Researcher: How does a binder cover a patch of greasy side chains, spread over helices and proline-rich loops, while accommodating the charges among them? That is the problem posed by this site on a STAS/SEC14 domain-containing protein from Hymenobacter.

The target sequence is: MCSLLPASSICFENPLAVIAEEARGQYLRVVWKRAPWHLSAAQTVMEQLLVCLRRTGWGKILVKQPPMPAFPVSYHTWLLYNWLPRAQAAGAWCFALIPPRDLFAHVGYADFLSQLRQRGVHYTVADSREQAIAWLQQQTPTG

The starting design, a 92-residue minibinder, is: SEAEKAEIKRKVNSLIVQLKAIIKGLSPKYQAKAAVLVDQAGAKQFDAQNEMLKKTKDPEEYEMFAMKKELELGEQLLAKVKALAAEAAKDN

Modeller: The structures and binding changes here are computed rather than measured, and reflect how a prediction rates each variant's interface.

Researcher: What does Q45M/G74W do to the starting binder?

Modeller: It ranks lower, with no reliable placement on the target. Binder Gln45 originally rests on target Phe104, while binder Gly74 grazes target Leu103 and Phe104. Tryptophan may crowd that spot, though either mutation could be responsible.

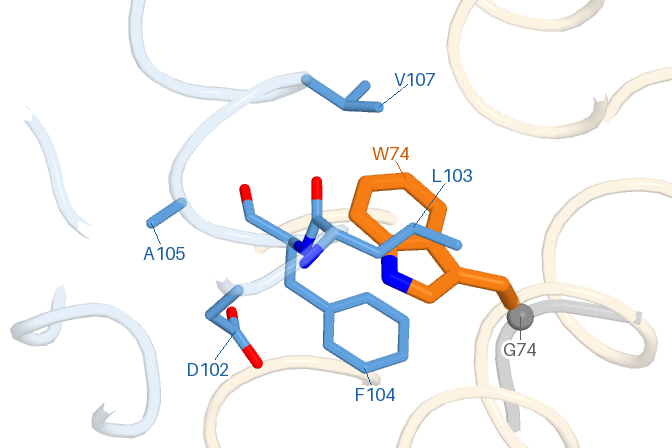
G74W is overlaid on the earlier pose, with the old residue gray, the new one orange and target residues, including Leu103 and Phe104, blue. Only one of the repeated predictions is pictured each time, with dashes for its possible hydrogen bonds; a bond that most other predictions lack is treated as absent in the text.

Researcher: How about L15V/G42Y?

Modeller: The modelled interface deteriorates, and the binder's position becomes uncertain. Binder Leu15 starts against target Leu103, and binder Gly42 just reaches target Phe104. Valine may fall short, or tyrosine may need too much room.

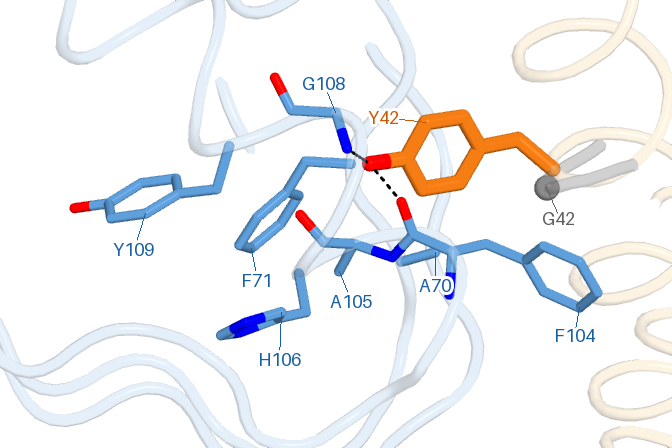
G42Y is shown with target residues including Phe71, Phe104 and Gly108.

Researcher: And Y62Q/E70W, both in helix 3?

Modeller: That comes out behind in the prediction, without a dependable pose. In the incumbent, Tyr62 lies against target Arg34, and Glu70 hydrogen-bonds to the backbone of target Leu103. Tryptophan removes a negative charge near target Asp102, but its side chain cannot accept that bond, which may matter more.

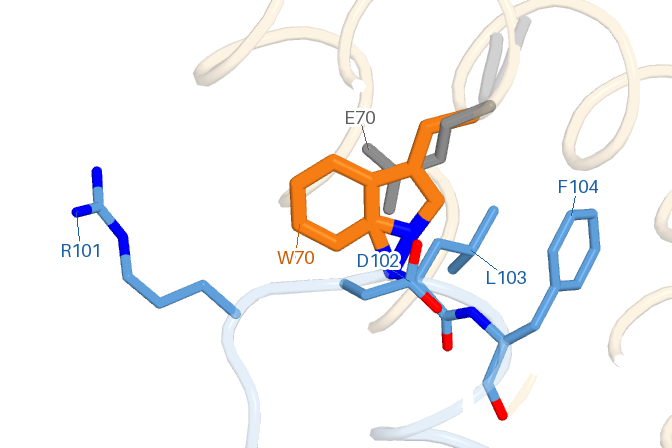
E70W appears beside target Asp102, Leu103 and Phe104.

Researcher: What happens with G42Y/G74I?

Modeller: It is predicted to be harmful, and no convincing complex emerges. Both binder glycines lie near target Phe104, so their lack of side chains may let the helices approach its ring.

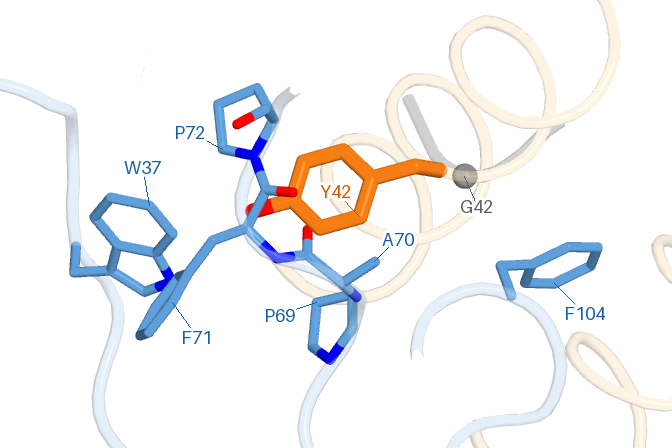
G42Y is placed on the earlier pose near target Ala70, Phe71 and Phe104.

Researcher: How does I16W/F46V fare?

Modeller: It ranks below the incumbent. Binder Ile16 normally meets target Leu103 and His106, and binder Phe46 meets target Trp37 and Pro69. The new contacts are uncertain, but both replacements are hydrophobic, suggesting that shape matters too.

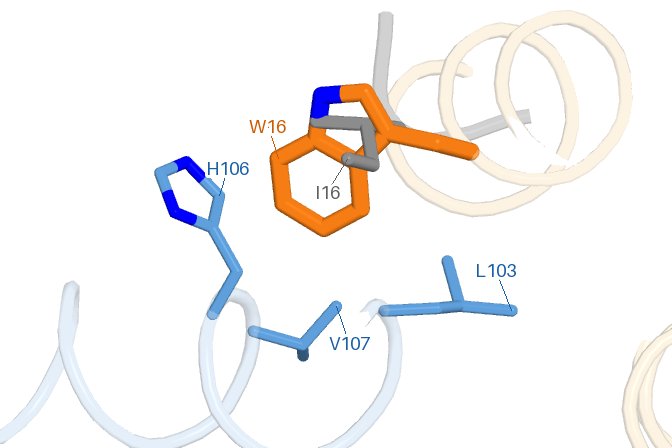
I16W is drawn with target Leu103, His106 and Val107.

Researcher: What about F46V/G74T?

Modeller: This pair falls behind in the prediction and cannot be placed reliably. Valine gives up the broad aromatic face against target Trp37 and Pro69, while threonine adds bulk near target Leu103 and Phe104. Either could be costly.

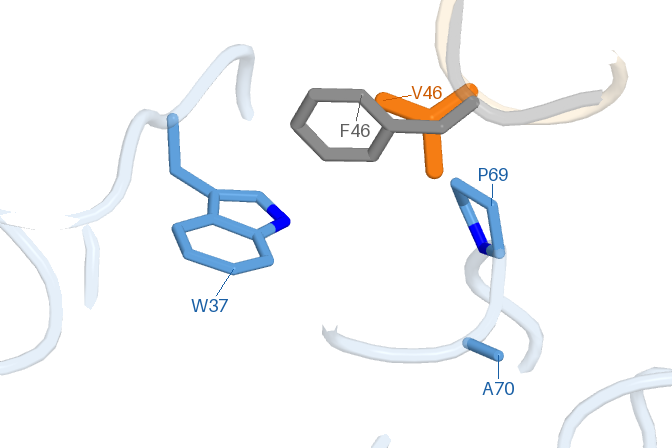
F46V is superimposed on the earlier pose beside target Trp37, Pro69 and Ala70.

Researcher: And F46Y/L53V?

Modeller: The ranking hardly moves, so the starting design stays. Tyrosine keeps a ring where the binder meets target Trp37, and valine shortens the side chain facing target Ala35 and Pro36. The pose is doubtful, however, so those contacts may not survive.

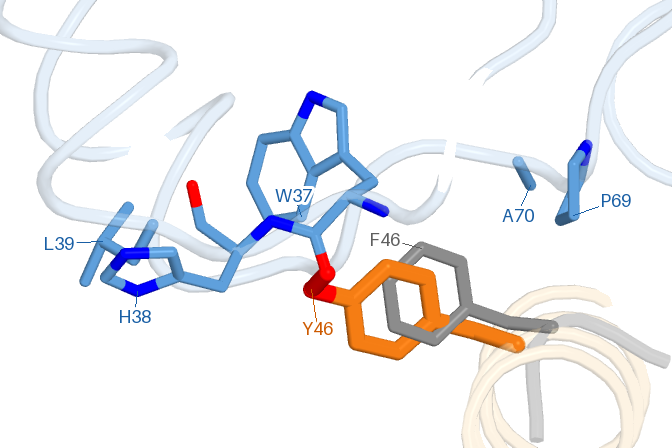
F46Y appears with target residues including Trp37, His38 and Pro69.

Researcher: What does I16V do alone?

Modeller: It is predicted to be harmless, but is not adopted. Binder Val16 keeps target Leu103 and loses His106, and binder Glu70 stops packing against target Asp102. Isoleucine's extra carbon seems dispensable.

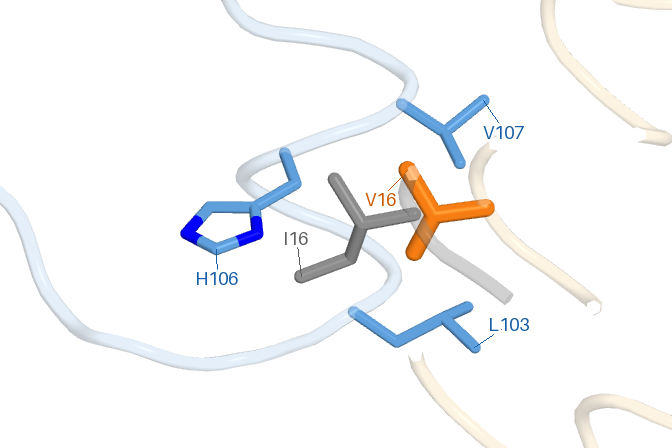
I16V is shown near target Leu103, His106 and Val107.

Researcher: How about Q49S, in helix 2?

Modeller: It ranks far higher and becomes the incumbent. Serine touches target Pro69 as glutamine does, but other contacts change. Binder Asn50, Leu53 and Lys54 gain target Trp37, Arg34 and Pro36, respectively, and binder Glu70 no longer holds its charge close to target Asp102. The shorter side chain plausibly lets helix 2 settle against the target's loop.

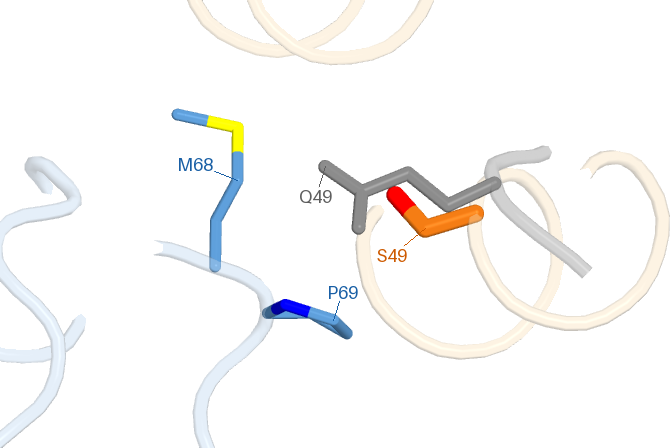
Q49S is drawn beside target Met68 and Pro69.

Researcher: With Ser49 in the binder, what does K9E/K20P do?

Modeller: It comes out level and is left aside. Binder position 9 has no steady partner either way, while position 20 trades a glancing touch on target His106 for packing on Val107. Losses may offset that: binder Val12 and Leu19 leave target Leu103, binder Tyr62 loses a hydrogen bond to target Met68's backbone, and the two acidic side chains approach again.

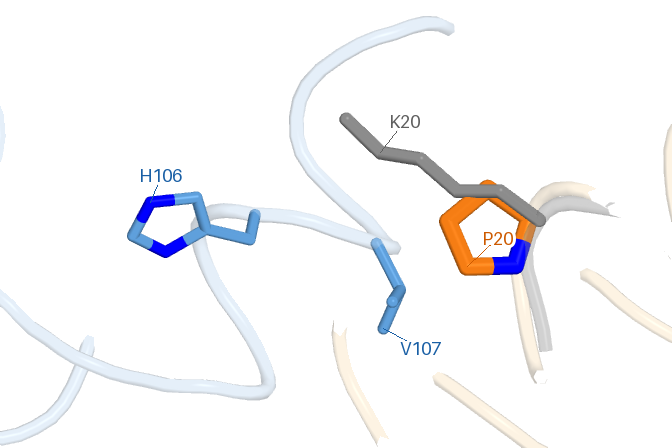
K20P appears with target His106 and Val107.

Researcher: And F65Y?

Modeller: The modelled interface is essentially unchanged, and the incumbent stays. Neither ring at this helix 3 position steadily touches the target, so the added hydroxyl presumably has little to offer.

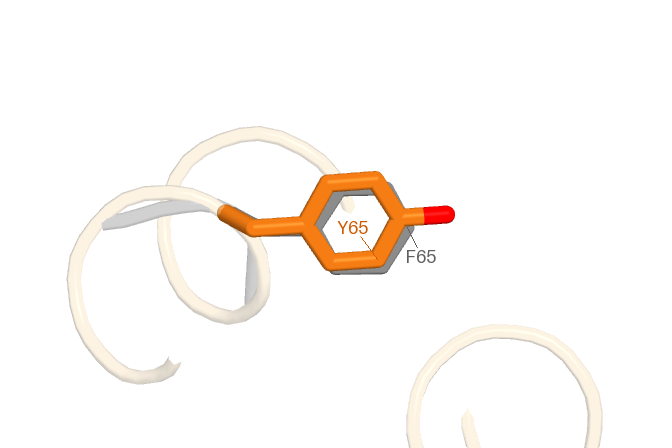
F65Y is shown with no target residue near enough to draw.

Researcher: What comes of N50F/K57R?

Modeller: The modelled interface deteriorates sharply, leaving no trustworthy pose. Binder Asn50 nestles against target Pro36 and Trp37 and hydrogen-bonds to the latter's backbone, which a phenyl ring cannot do. Binder Lys57, in a loop, has no steady partner, making N50F the likelier cause.

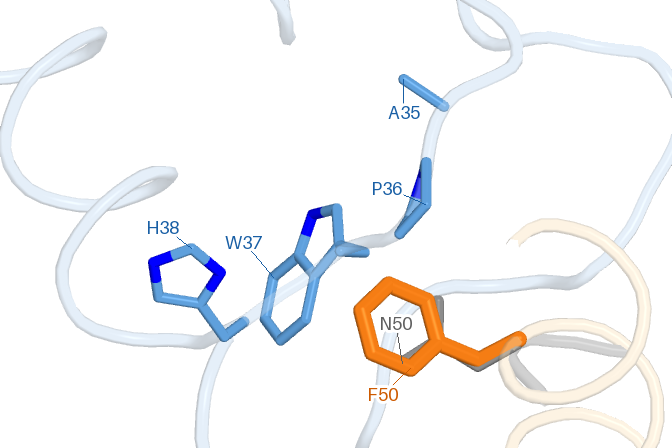
N50F is overlaid on the earlier pose near target Pro36 and Trp37.

Researcher: How does the round with Q45F/L53M go?

Modeller: It comes out ahead in the prediction, and both mutations are carried forward. Where binder Gln45 reaches only target Phe104, phenylalanine also reaches Met68, Pro69 and Asp102, apparently bridging two parts of the site with its ring. Binder Met53 keeps leucine's partners, and binder Tyr62 loses its hydrogen bond to target Met68.

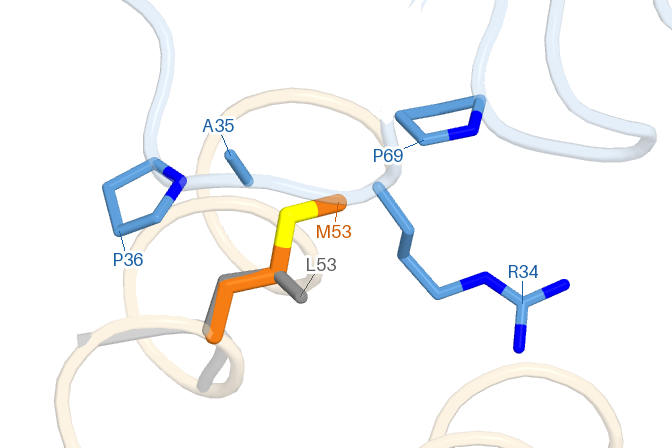
L53M is drawn with target Arg34, Ala35, Pro36 and Pro69.

Researcher: What about F45W?

Modeller: It ranks far lower. Tryptophan keeps the same partners, but binder Phe46 loses target Phe71 and Pro72, and binder Ser49 loses target Pro69. The larger ring probably props its neighbours away from that loop.

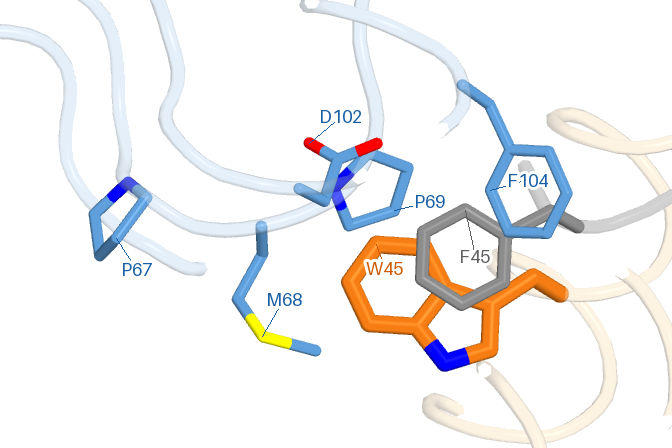
F45W appears among target Met68, Pro69, Asp102 and Phe104.

Researcher: And the reversion M53L?

Modeller: It ranks about the same, so the binder keeps Met53. Both hydrophobic side chains lie along target Arg34, Ala35 and Pro36. This points to Q45F as the source of the earlier pair's gain.

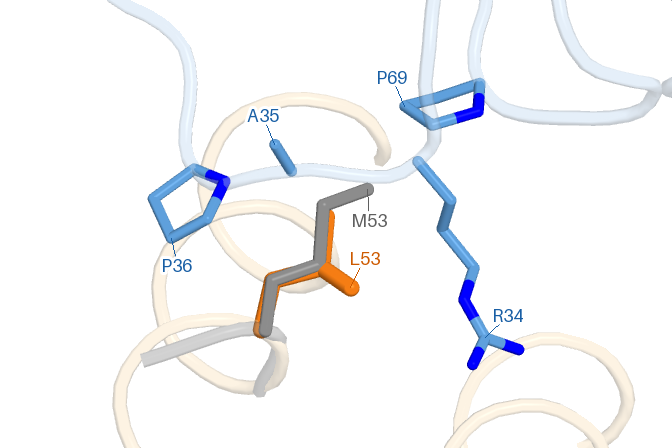
M53L is shown beside target Arg34, Ala35 and Pro36.

Researcher: What does E70L/G74Q do?

Modeller: It is predicted to be very harmful, with the binder's placement unresolved. Leucine cannot reproduce binder Glu70's hydrogen bond to target Leu103, and glutamine may crowd target Leu103 and Phe104 where glycine leaves room. Their effects cannot be separated here.

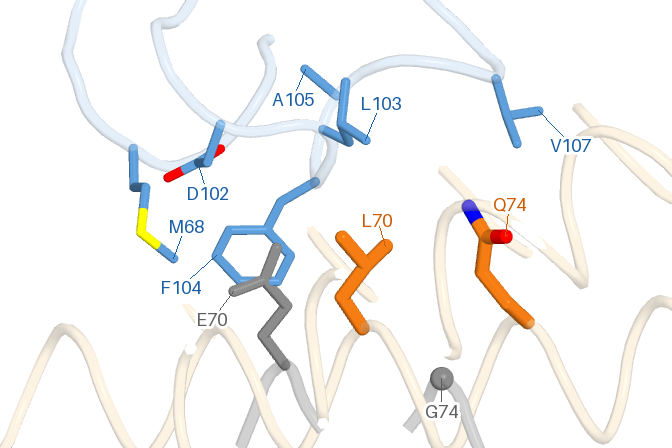
E70L/G74Q is drawn with target residues including Asp102, Leu103 and Phe104.

Researcher: How about A35K/G42A, both in helix 2?

Modeller: The modelled interface improves, and both join the incumbent. Binder position 35, previously without a steady partner, now forms a salt bridge with target Asp111. Binder Ala42 rests on target Phe104, which glycine only brushes. The charge pairing, the added methyl group or both may account for the gain.

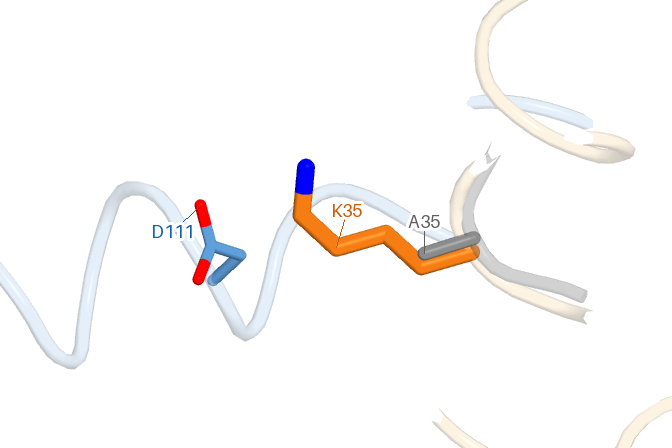
A35K appears with target Asp111.

Researcher: And A41L/M53D?

Modeller: It falls far behind in the prediction, and the binder shifts. Binder position 41 still touches target Phe104, but binder Asp53 merely skims target Arg34, abandoning methionine's packing along that loop. Binder Lys35 loses its salt bridge, and target Met68 passes from binder Phe45 to Phe46. An opposite charge near the arginine seems a poor substitute for nonpolar surface, though the larger leucine may also drive the shift.

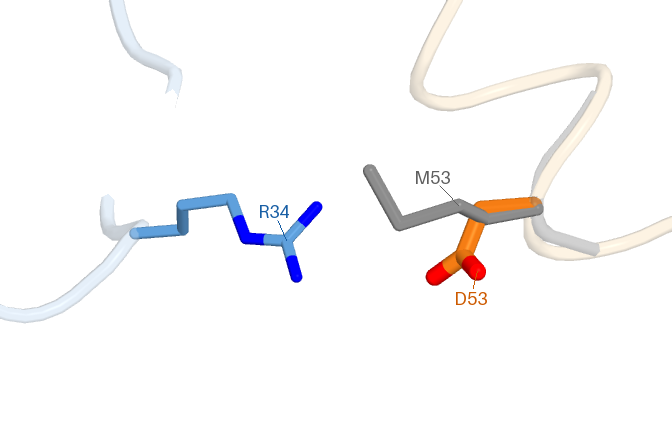
M53D is shown near target Arg34, with the old binder overlaid on the new pose.

Researcher: Which design is best overall?

Modeller: The one carrying A35K/G42A/Q45F/Q49S/L53M ranks far above the start, and its interface is predicted with confidence.

Its sequence is: SEAEKAEIKRKVNSLIVQLKAIIKGLSPKYQAKAKVLVDQAAAKFFDASNEMMKKTKDPEEYEMFAMKKELELGEQLLAKVKALAAEAAKDN

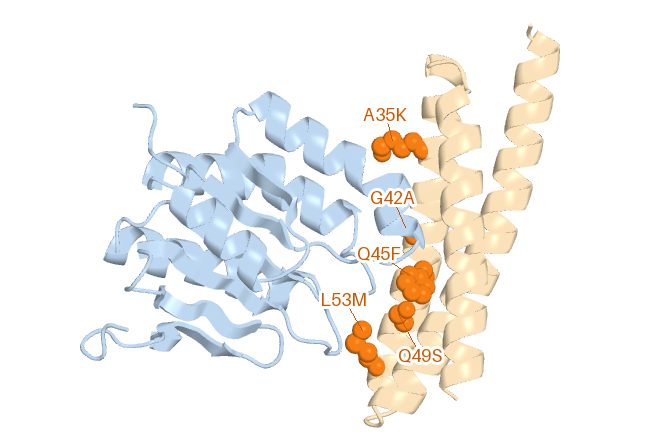
The whole final complex shows the target in pale blue and the binder in pale orange, with side chains that differ from the start as orange spheres.

Researcher: What does this target want from a binder?

Modeller: The predictions favor a hydrophobic cradle for target Leu103, Phe104 and Val107, formed here by binder Val12, Leu15, Ile16, Leu19, Val38, Ala41, Ala42, Leu73 and Leu77. Against the target's loops, they favor phenylalanine at binder position 45, an aromatic ring at 46, a small serine at 49, and methionine or leucine at 53. The preferred design also has polar anchors: binder Asn50 and Glu70 bond to the target's backbone, and binder Lys35 pairs with target Asp111.

The clearest thing to avoid in the binder is tryptophan at 45. The predictions also discourage tyrosine at 42, valine at 46, aspartate at 53, larger residues in place of Gly74, and hydrophobic replacements at 50 or 70, although each of those warnings rests on paired mutations.